# Reading a nanobody's interface with RutC

The starting design was a nanobody modelled against the aminoacrylate peracid reductase RutC from Actinomycetes. All structures and outcomes described here came from computation, and none was measured in an experiment.

Target sequence: MTIQKVNPDTIAPPHGHAQVIVATGSKHVYISGQIAIDVDEKLLGEGDYETQGYHTVKNAYAAIAASGATPKDVVRVMVYVVDPTQEHLEKLYVGLAKATSEAGGSTTAMTLIGVVGLSTPGALVEADMTAIID

Starting nanobody: QVQLQESGGGSVQAGGSLTLSCAASGYTSSIFIMGWFRQAPGKENEGVAAIIGGDFYITYADSVKGRFTISRDNAKDTVYLRMNSLKPEDTAIYYCASRTLSNDNAGDFDYWGQGTQVTVSS

Predicted starting complex, target first:
Amino acid sequence: MTIQKVNPDTIAPPHGHAQVIVATGSKHVYISGQIAIDVDEKLLGEGDYETQGYHTVKNAYAAIAASGATPKDVVRVMVYVVDPTQEHLEKLYVGLAKATSEAGGSTTAMTLIGVVGLSTPGALVEADMTAIID
Amino acid sequence: QVQLQESGGGSVQAGGSLTLSCAASGYTSSIFIMGWFRQAPGKENEGVAAIIGGDFYITYADSVKGRFTISRDNAKDTVYLRMNSLKPEDTAIYYCASRTLSNDNAGDFDYWGQGTQVTVSS
């Protein structure tokens, strides 16, 4: 199992992500999208992008761990955000970074997309992850 | 139990450059944001630049974009602010600040340096 980060000079430099991940491994781990809810399906951080970003990533790492993967095995993150104003995104990035830092995760390939809404009322942030392990 | 120490402040002419340093010591593994704030005479403290996570996200105040660059040396627990094209308006006390993983208050920084003066003359 190997994970290689590549940032070619032929495209824009990265900002807190890797432009390319090249990975090898016998198992490919895919999780369903996670949002900021607890095990009782209670929304955490209503109206609060930082809190929802934090708990979304914590839940995503908990899902990844079911496979035996760790946060360092994550190669790609997709983030879906409702109403992605600059103010909301700055708060979101703090929450994402806090959860990632607590768990010892590292930069990955990442796409963040603004959406009109998410399927759970009050959810502002959803994320899924892909990990590669042996 | 984080201590922050700024250095590199001083006086320069308008158009000049300075680089500020902020060295962190103590329980530095808990830090997930390091940033710079400034306070000019008679004005409120304002955010200048921050690094969120190791290299996860970098943000700048609109007034300094394109002129200032924040960077971090994780091996030395040190954050730098390279300030180019300085203007008299950049005159302020510059503070290094950090937010640790134990701080759950959104937007708050829990450890601050003592500040370093930057003076830009016309």
């Amino acid at each position: 199992m190997t994970i290689q980060k590549v940032n070619p000079d032929t495209i824009a430099p990265p900002h807190g992500h890797a432009q390319v991940i090249v990975a090898t491994g016998s198992k490919h781990v895919y999780i369903s999208g996670q949002i900021a809810i607890d095990v009782d399906e209670k929304l955490l951080g209503e109206g609060d992008y930082e809190t929802q970003g934090y708990h979304t990533v914590k839940n995503a790492y908990a899902a990844i761990a079911a496979s035996g993967a760790t946060p360092k095995d994550v190669v790609r993150v997709m983030v879906y955000v409702v109403d992605p104003t600059q103010e909301h995104l700055e708060k979101l990035y703090v929450g994402l970074a806090k959860a990632t830092s607590e768990a010892g995760g590292s930069t990955t390939a990442m796409t963040l997309i603004g959406v009109v809404g998410l399927s759970t009322p009050g959810a502002l942030v959803e994320a899924d992850m892909t990990a590669i392990i042996d | 139990q984080v201590q922050l120490q700024e250095s590199g402040g001083g006086s320069v002419q308008a158009g000049g450059s300075l680089t500020l340093s902020c060295a962190a010591s103590g329980y530095t593994s808990s830090i997930f944001i390091m940033g710079w704030f400034r306070q000019a005479p008679g004005k409120e403290n304002e955010g200048v630049a921050a690094i969120i996570g190791g290299d996860f996200y970098i943000t700048y105040a609109d007034s300094v974009k394109g002129r200032f660059t924040i960077s971090r040396d994780n091996a030395k627990d040190t954050v730098y602010l390279r300030m180019n094209s300085l203007k008299p308006e950049d005159t302020a006390i510059y503070y290094c600040a950090s937010r640790t993983l134990s701080n759950d208050n959104a937007g708050d920084f829990d450890y601050w340096g003592q500040g370093t003066q930057v003076t830009v003359s016309s």

Numbering runs sequentially along each chain, without an antibody scheme, and residues belong to the nanobody unless marked as the target's.

All three binding loops met a largely helical surface. In CDR1, Phe32 and Ile33 rested on target Val94, with Phe32 also reaching target Lys98. In CDR2, Ile52 covered target Val94 and Ala97, Phe56 and Tyr57 lay against target Tyr93, and Asp55 and Phe56 made backbone hydrogen bonds to target Gly16. In CDR3, Leu101 leaned on target Glu102, while Arg99 and Asp104 formed salt bridges with target Glu50 and Lys98, respectively.

Each mutant was compared with the working design, the best found up to that point.

## CDR2 and CDR3 along the helical face

For predicted binding, Ile52→Leu/Tyr57→Arg/Asn103→Phe/Asp104→Glu was very harmful. The mutant could not be placed reliably on the target. It had traded the ring against target Tyr93 for a flexible cation and lengthened the acid paired with target Lys98, but no single substitution could be blamed.

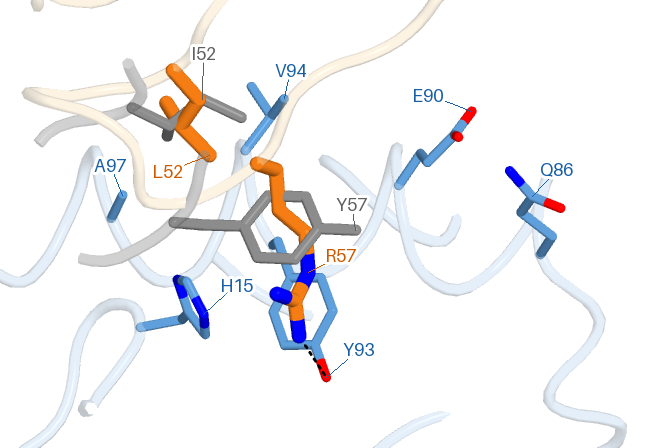
Ile52→Leu and Tyr57→Arg near target Glu90, Tyr93, Val94 and Ala97, with old side chains gray, new ones orange and target residues blue. Here and below, any dashes link polar atoms that lie close in one sampled model; some don't hold up in repeat predictions, and the text doesn't count them.

With Leu101→Trp, the modelled hold on the target became much looser. Leucine had packed against target Glu102, whereas the tryptophan mutant had no dependable pose. The larger ring may have been hard to accommodate with the loops as they then stood.

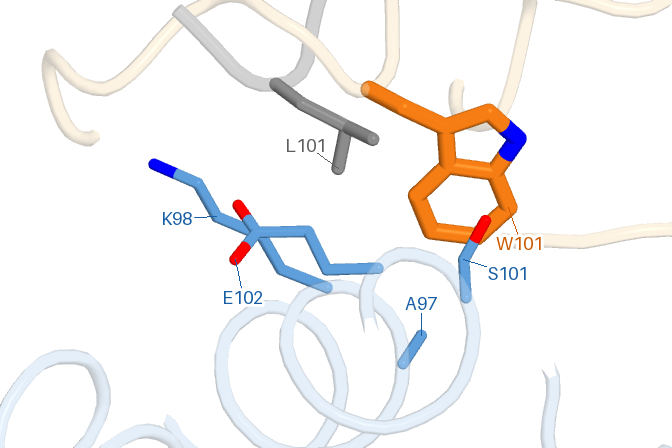
Leu101→Trp beside target Lys98, Ser101 and Glu102.

Arg99→Thr/Leu101→Phe/Asn103→Phe/Ala106→Gly yielded a far weaker predicted binder. Its position on the target was uncertain. Threonine could not reproduce the salt bridge from Arg99 to target Glu50, a plausible cost, though three other CDR3 residues changed too.

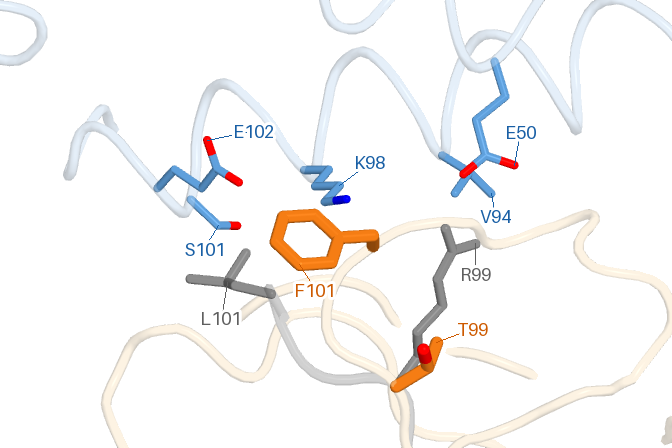
Arg99→Thr and Leu101→Phe, laid onto the earlier design's pose, near target Glu50, Lys98 and Glu102.

Ile52→Thr/Asp55→Trp/Leu101→Tyr/Asn103→Glu was detrimental to computed binding. No trustworthy arrangement emerged. Threonine offered less nonpolar surface to target Val94 and Ala97, and tryptophan added bulk where the backbone had bonded to target Gly16; either might have mattered.

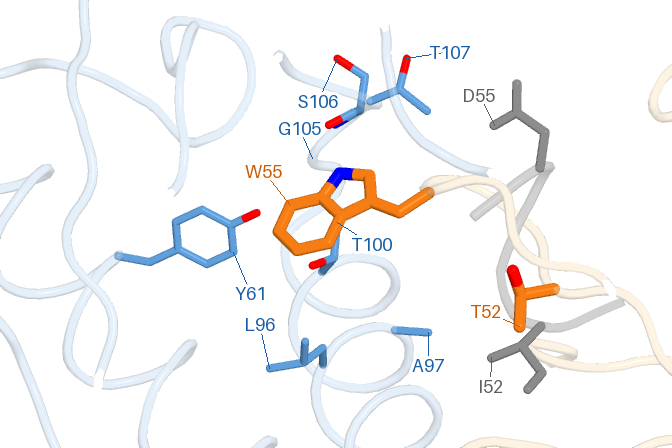
Ile52→Thr and Asp55→Trp, laid onto the earlier design's pose, near target Leu96, Ala97 and Thr100.

After Ile33→Val/Asp55→Gly/Leu101→Asp/Asn103→Gln, the expected grip was much weaker. The model did not settle on a binding mode. Aspartate at 101 may have been repelled by target Glu102, and glycine could have made CDR2 more mobile.

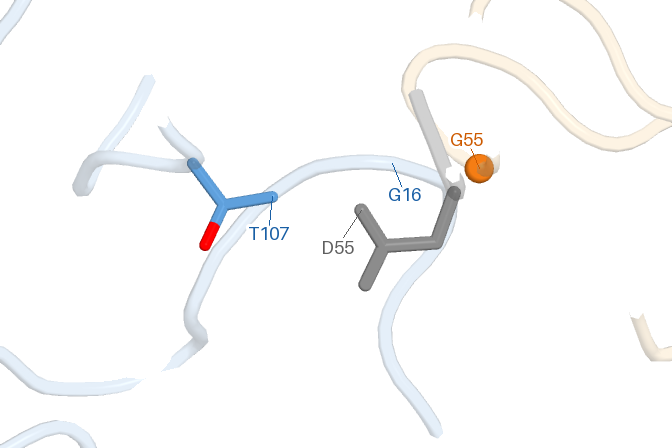
Asp55→Gly with target Gly16 and Thr107.

Gly53→Ile produced a looser predicted binder. Glycine had only grazed target Ala97 and Ser101, and the mutant's placement was unreliable. A branched side chain may have crowded the helix or strained the turn, since glycine permits backbone angles that other residues resist.

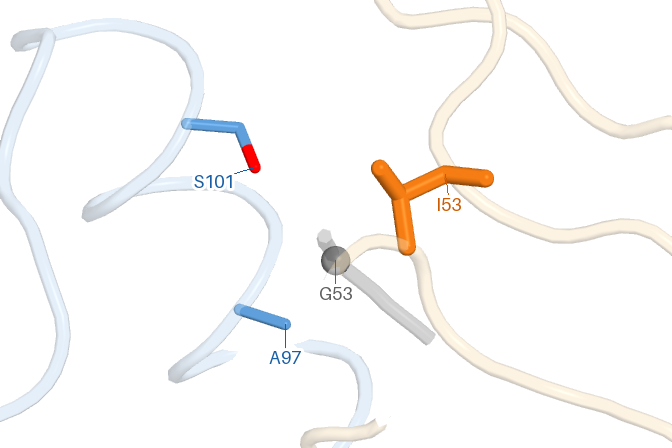
Gly53→Ile facing target Ala97 and Ser101.

## Around target Val94, Lys98 and Glu50

Phe32→Leu/Ile33→Leu/Leu101→Ile/Gly107→Asp was inconsequential for predicted binding, so it was not kept. Leu32 gave up packing on target Val94 but reached target Ala97 and retained target Lys98, while Leu33 only brushed target Val94. Ile101 added contact with target Ser101, and Asp107 had no steady partner. Asp55 exchanged its hydrogen bond to target Gly16 for one to target His15. Gains and losses apparently balanced.

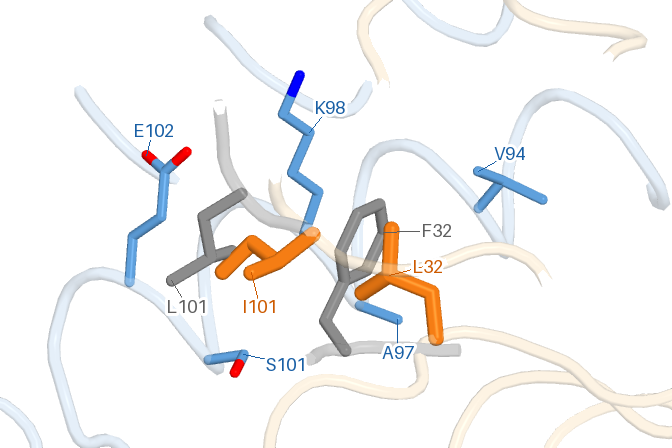
Phe32→Leu and Leu101→Ile along target Val94, Ala97, Lys98, Ser101 and Glu102.

Asp104→Leu loosened the modelled hold. It removed the charge that paired with target Lys98, and no convincing pose remained. Because this substitution came alone, it suggested that the salt bridge helped anchor the starting design.

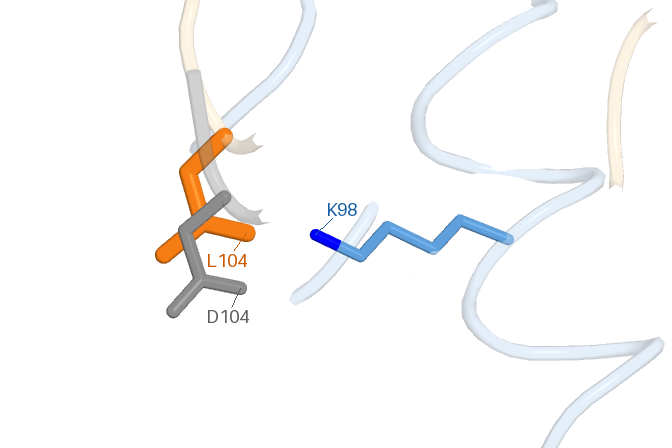
Asp104→Leu next to target Lys98.

Ala106→Pro yielded a tighter predicted binder and entered the working design. Alanine had scarcely reached target Glu50, whereas proline packed against it. Proline also restricts the backbone, so it may have steadied CDR3 as well as adding contact.

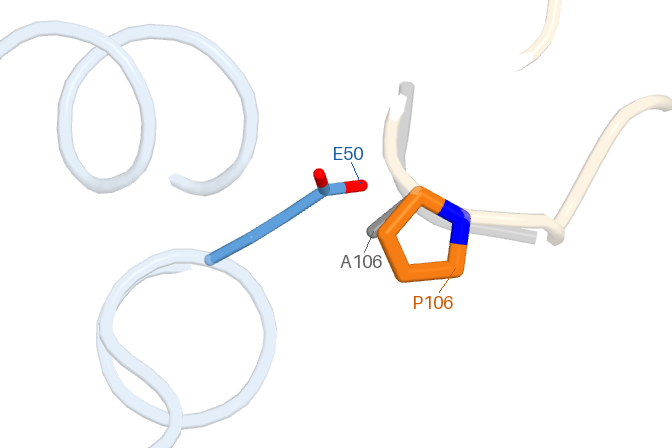
Ala106→Pro next to target Glu50.

## From target Glu90 to the far side of CDR3

For computed binding, Gly53→Arg/Asp55→Glu/Tyr57→Trp/Thr59→Val was severely damaging. The mutant lacked a credible placement. In the working design, Tyr57 packed on target Glu90 and Tyr93, and Thr59 hydrogen-bonded to target Glu90. Valine lacks the hydroxyl for that bond, and position 53 had again been enlarged, but these effects could not be separated.

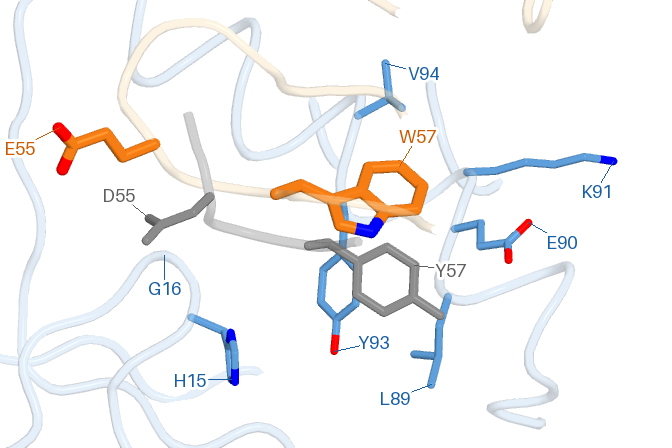
Asp55→Glu and Tyr57→Trp near target His15, Gly16, Glu90 and Tyr93.

With Ile33→Leu, the predicted hold was neither tighter nor looser, and isoleucine stayed. Leucine made only slight contact with target Val94, while Ile52 gained packing on target Tyr93. Close packing from position 33 therefore seemed dispensable here.

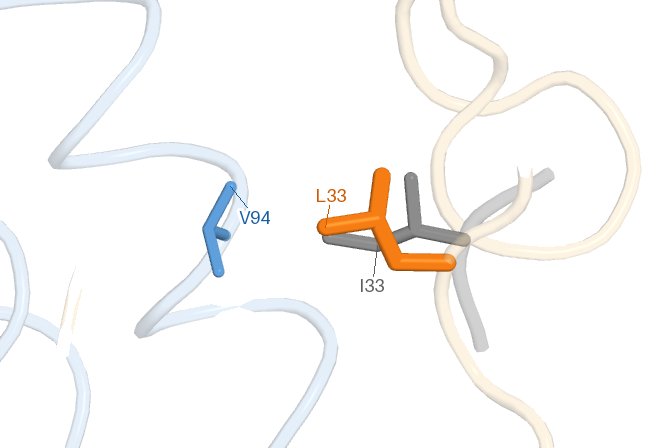
Ile33→Leu opposite target Val94.

Ile33→Met/Gly54→Asp/Leu101→Trp/Ser102→Glu gave a far tighter predicted binder, which became the working design. Met33 preserved the packing on target Val94. Trp101 lay across target Lys98, Ser101 and Glu102, as leucine by then did, and added a hydrogen bond to target Ser101. Neither Asp54 nor the nanobody's Glu102 contacted the target steadily. Elsewhere, Tyr57 gained a hydrogen bond to target Glu90, Ile52 reached target Tyr93, and Pro106 eased away from target Glu50.

Tryptophan at 101 had been very harmful when modelled alone in the starting design. Its effect probably depended on Pro106 or the accompanying substitutions, so the credit belonged to the combination.

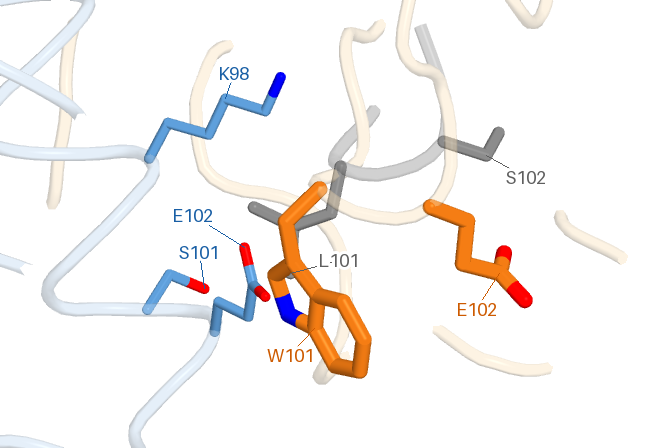
Leu101→Trp and Ser102→Glu near target Lys98, Ser101 and Glu102.

Pro106→Arg made no real difference to expected binding and was set aside. Proline now only skimmed target Glu50 and Thr51, and arginine formed a hydrogen bond to the latter. The extra bond brought no net gain, perhaps because ordering a long, flexible side chain carries a cost.

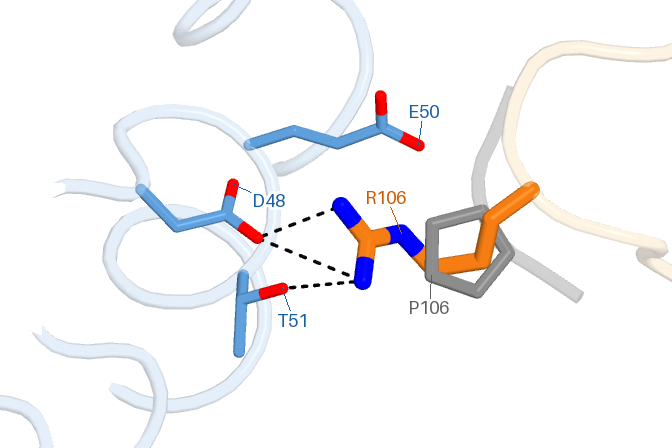
Pro106→Arg near target Asp48, Glu50 and Thr51.

## The aromatic side chains and their neighbors

Phe56→Leu/Tyr57→Ile/Asn103→Asp/Pro106→Leu weakened the computed hold. Phe56 had packed on target Gly16, Tyr93 and Met110, whereas leucine merely grazed target His15. Ile57 kept contact with target Tyr93, but both hydrogen bonds to target Glu90, from positions 57 and 59, disappeared. Asp103 retained a backbone hydrogen bond to target Lys98, and Leu106 gained packing on target Thr51 and Lys98. The CDR2 losses probably outweighed that gain.

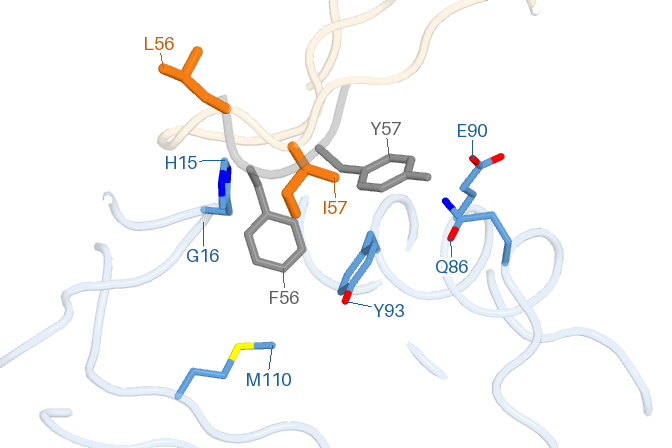
Phe56→Leu and Tyr57→Ile among target His15, Gly16, Glu90, Tyr93 and Met110.

Ser30→Tyr/Ile31→His/Phe32→Val/Trp101→Asn yielded a much looser predicted binder. Tyr30 gained packing on target Ser101, His31 made no steady contact, and Val32 kept phenylalanine's partners. Asn101 still hydrogen-bonded to target Ser101 but no longer packed on it or on target Glu102. Met33 lost target Val94, Phe56 lost target Met110, and Tyr57 lost its bond to target Glu90. Smaller side chains may have covered the helix less fully, even where their partners were unchanged.

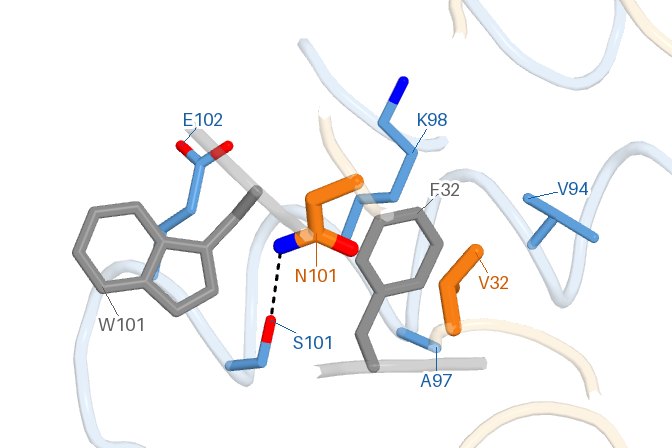
Phe32→Val and Trp101→Asn along target Val94, Ala97, Lys98, Ser101 and Glu102.

For predicted binding, Phe32→Met was highly detrimental. The ring had spanned target Val94, Ala97 and Lys98, and with methionine the complex was poorly defined. Leucine had been tolerated here in an earlier combination, so aromaticity was not always required. Methionine may have been too flexible to support this packing.

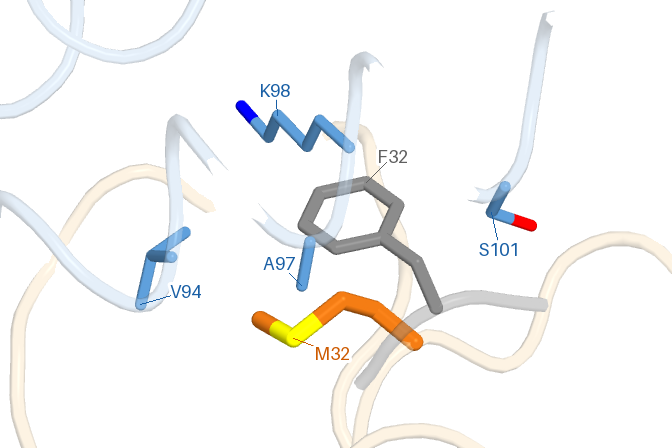
Phe32→Met facing target Val94, Ala97, Lys98 and Ser101.

With Phe56→Tyr/Tyr57→Leu/Arg99→Lys/Gly107→Ala, the modelled grip slackened. Tyr56 reached target Ala97 but left target Met110. Leu57 preserved packing, yet positions 57 and 59 both lost their hydrogen bonds to target Glu90. Lys99, although still positive, did not keep the salt bridge to target Glu50, and Ala107 found no steady contact. Similar chemistry evidently did not guarantee the same geometry.

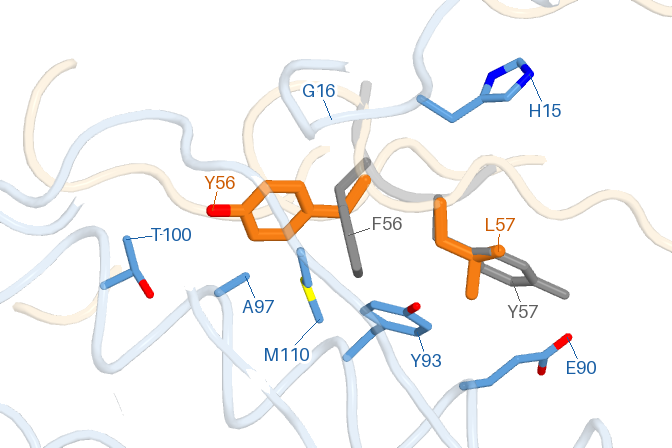
Phe56→Tyr and Tyr57→Leu among target Gly16, Glu90, Tyr93, Ala97 and Met110.

Ser29→Asp/Ser30→Asp/Trp101→Leu/Asp104→Phe produced a far weaker predicted binder. No reliable pose was found. Both serines had sat at the fringe near target Ser101, and Asp104 by then hardly touched target Lys98. Losing tryptophan's broad surface and hydrogen bond may have hurt, as may the new acids, but the causes remained unresolved.

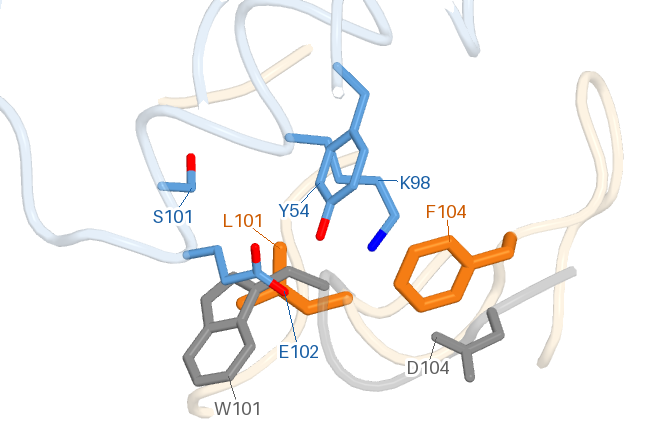
Trp101→Leu and Asp104→Phe near target Tyr54, Lys98, Ser101 and Glu102.

## What the RutC surface asks of a binder

The best design overall carried Ile33→Met/Gly54→Asp/Leu101→Trp/Ser102→Glu/Ala106→Pro. It was predicted to bind far better than the starting nanobody, with moderate confidence in its modelled interface.

Final nanobody: QVQLQESGGGSVQAGGSLTLSCAASGYTSSIFMMGWFRQAPGKENEGVAAIIGDDFYITYADSVKGRFTISRDNAKDTVYLRMNSLKPEDTAIYYCASRTWENDNPGDFDYWGQGTQVTVSS

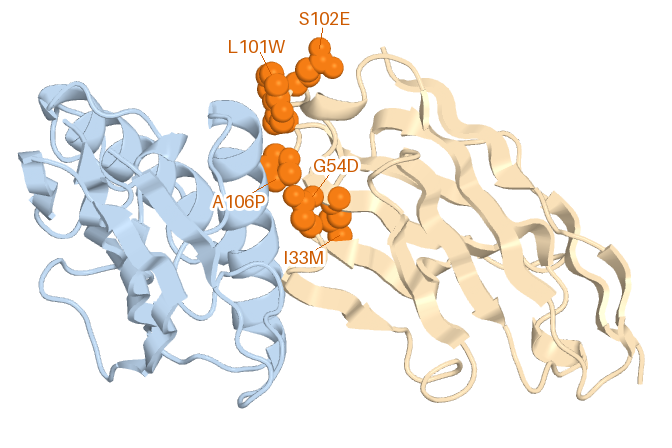
The whole final complex, with the target pale blue, the nanobody pale orange and side chains that differ from the start as orange spheres.

The predictions favored broad nonpolar coverage of the target helix. Phe32, Met33 and Ile52 enclosed target Val94, and Phe56 spanned target Gly16, Tyr93 and Met110. Tryptophan at 101 covered target Lys98, Ser101 and Glu102, although it was favored only in the company of other substitutions.

Around that core, the favored design placed hydrogen-bond donors against the target's acids: the hydroxyls of Tyr57 and Thr59 for target Glu90, and the charged group of Arg99 for target Glu50. Position 103 bonded to target Lys98 through its backbone, with either asparagine or aspartate. Proline at 106 helped early, and arginine later served about as well.

The predictions argued against bulk at 53, methionine at 32 and, at least in the starting design, leucine in place of the acid at 104. Less directly, because those substitutions came in groups, they disfavored giving up the rings at 56 and 57, the arginine at 99 or the hydroxyls facing target Glu90.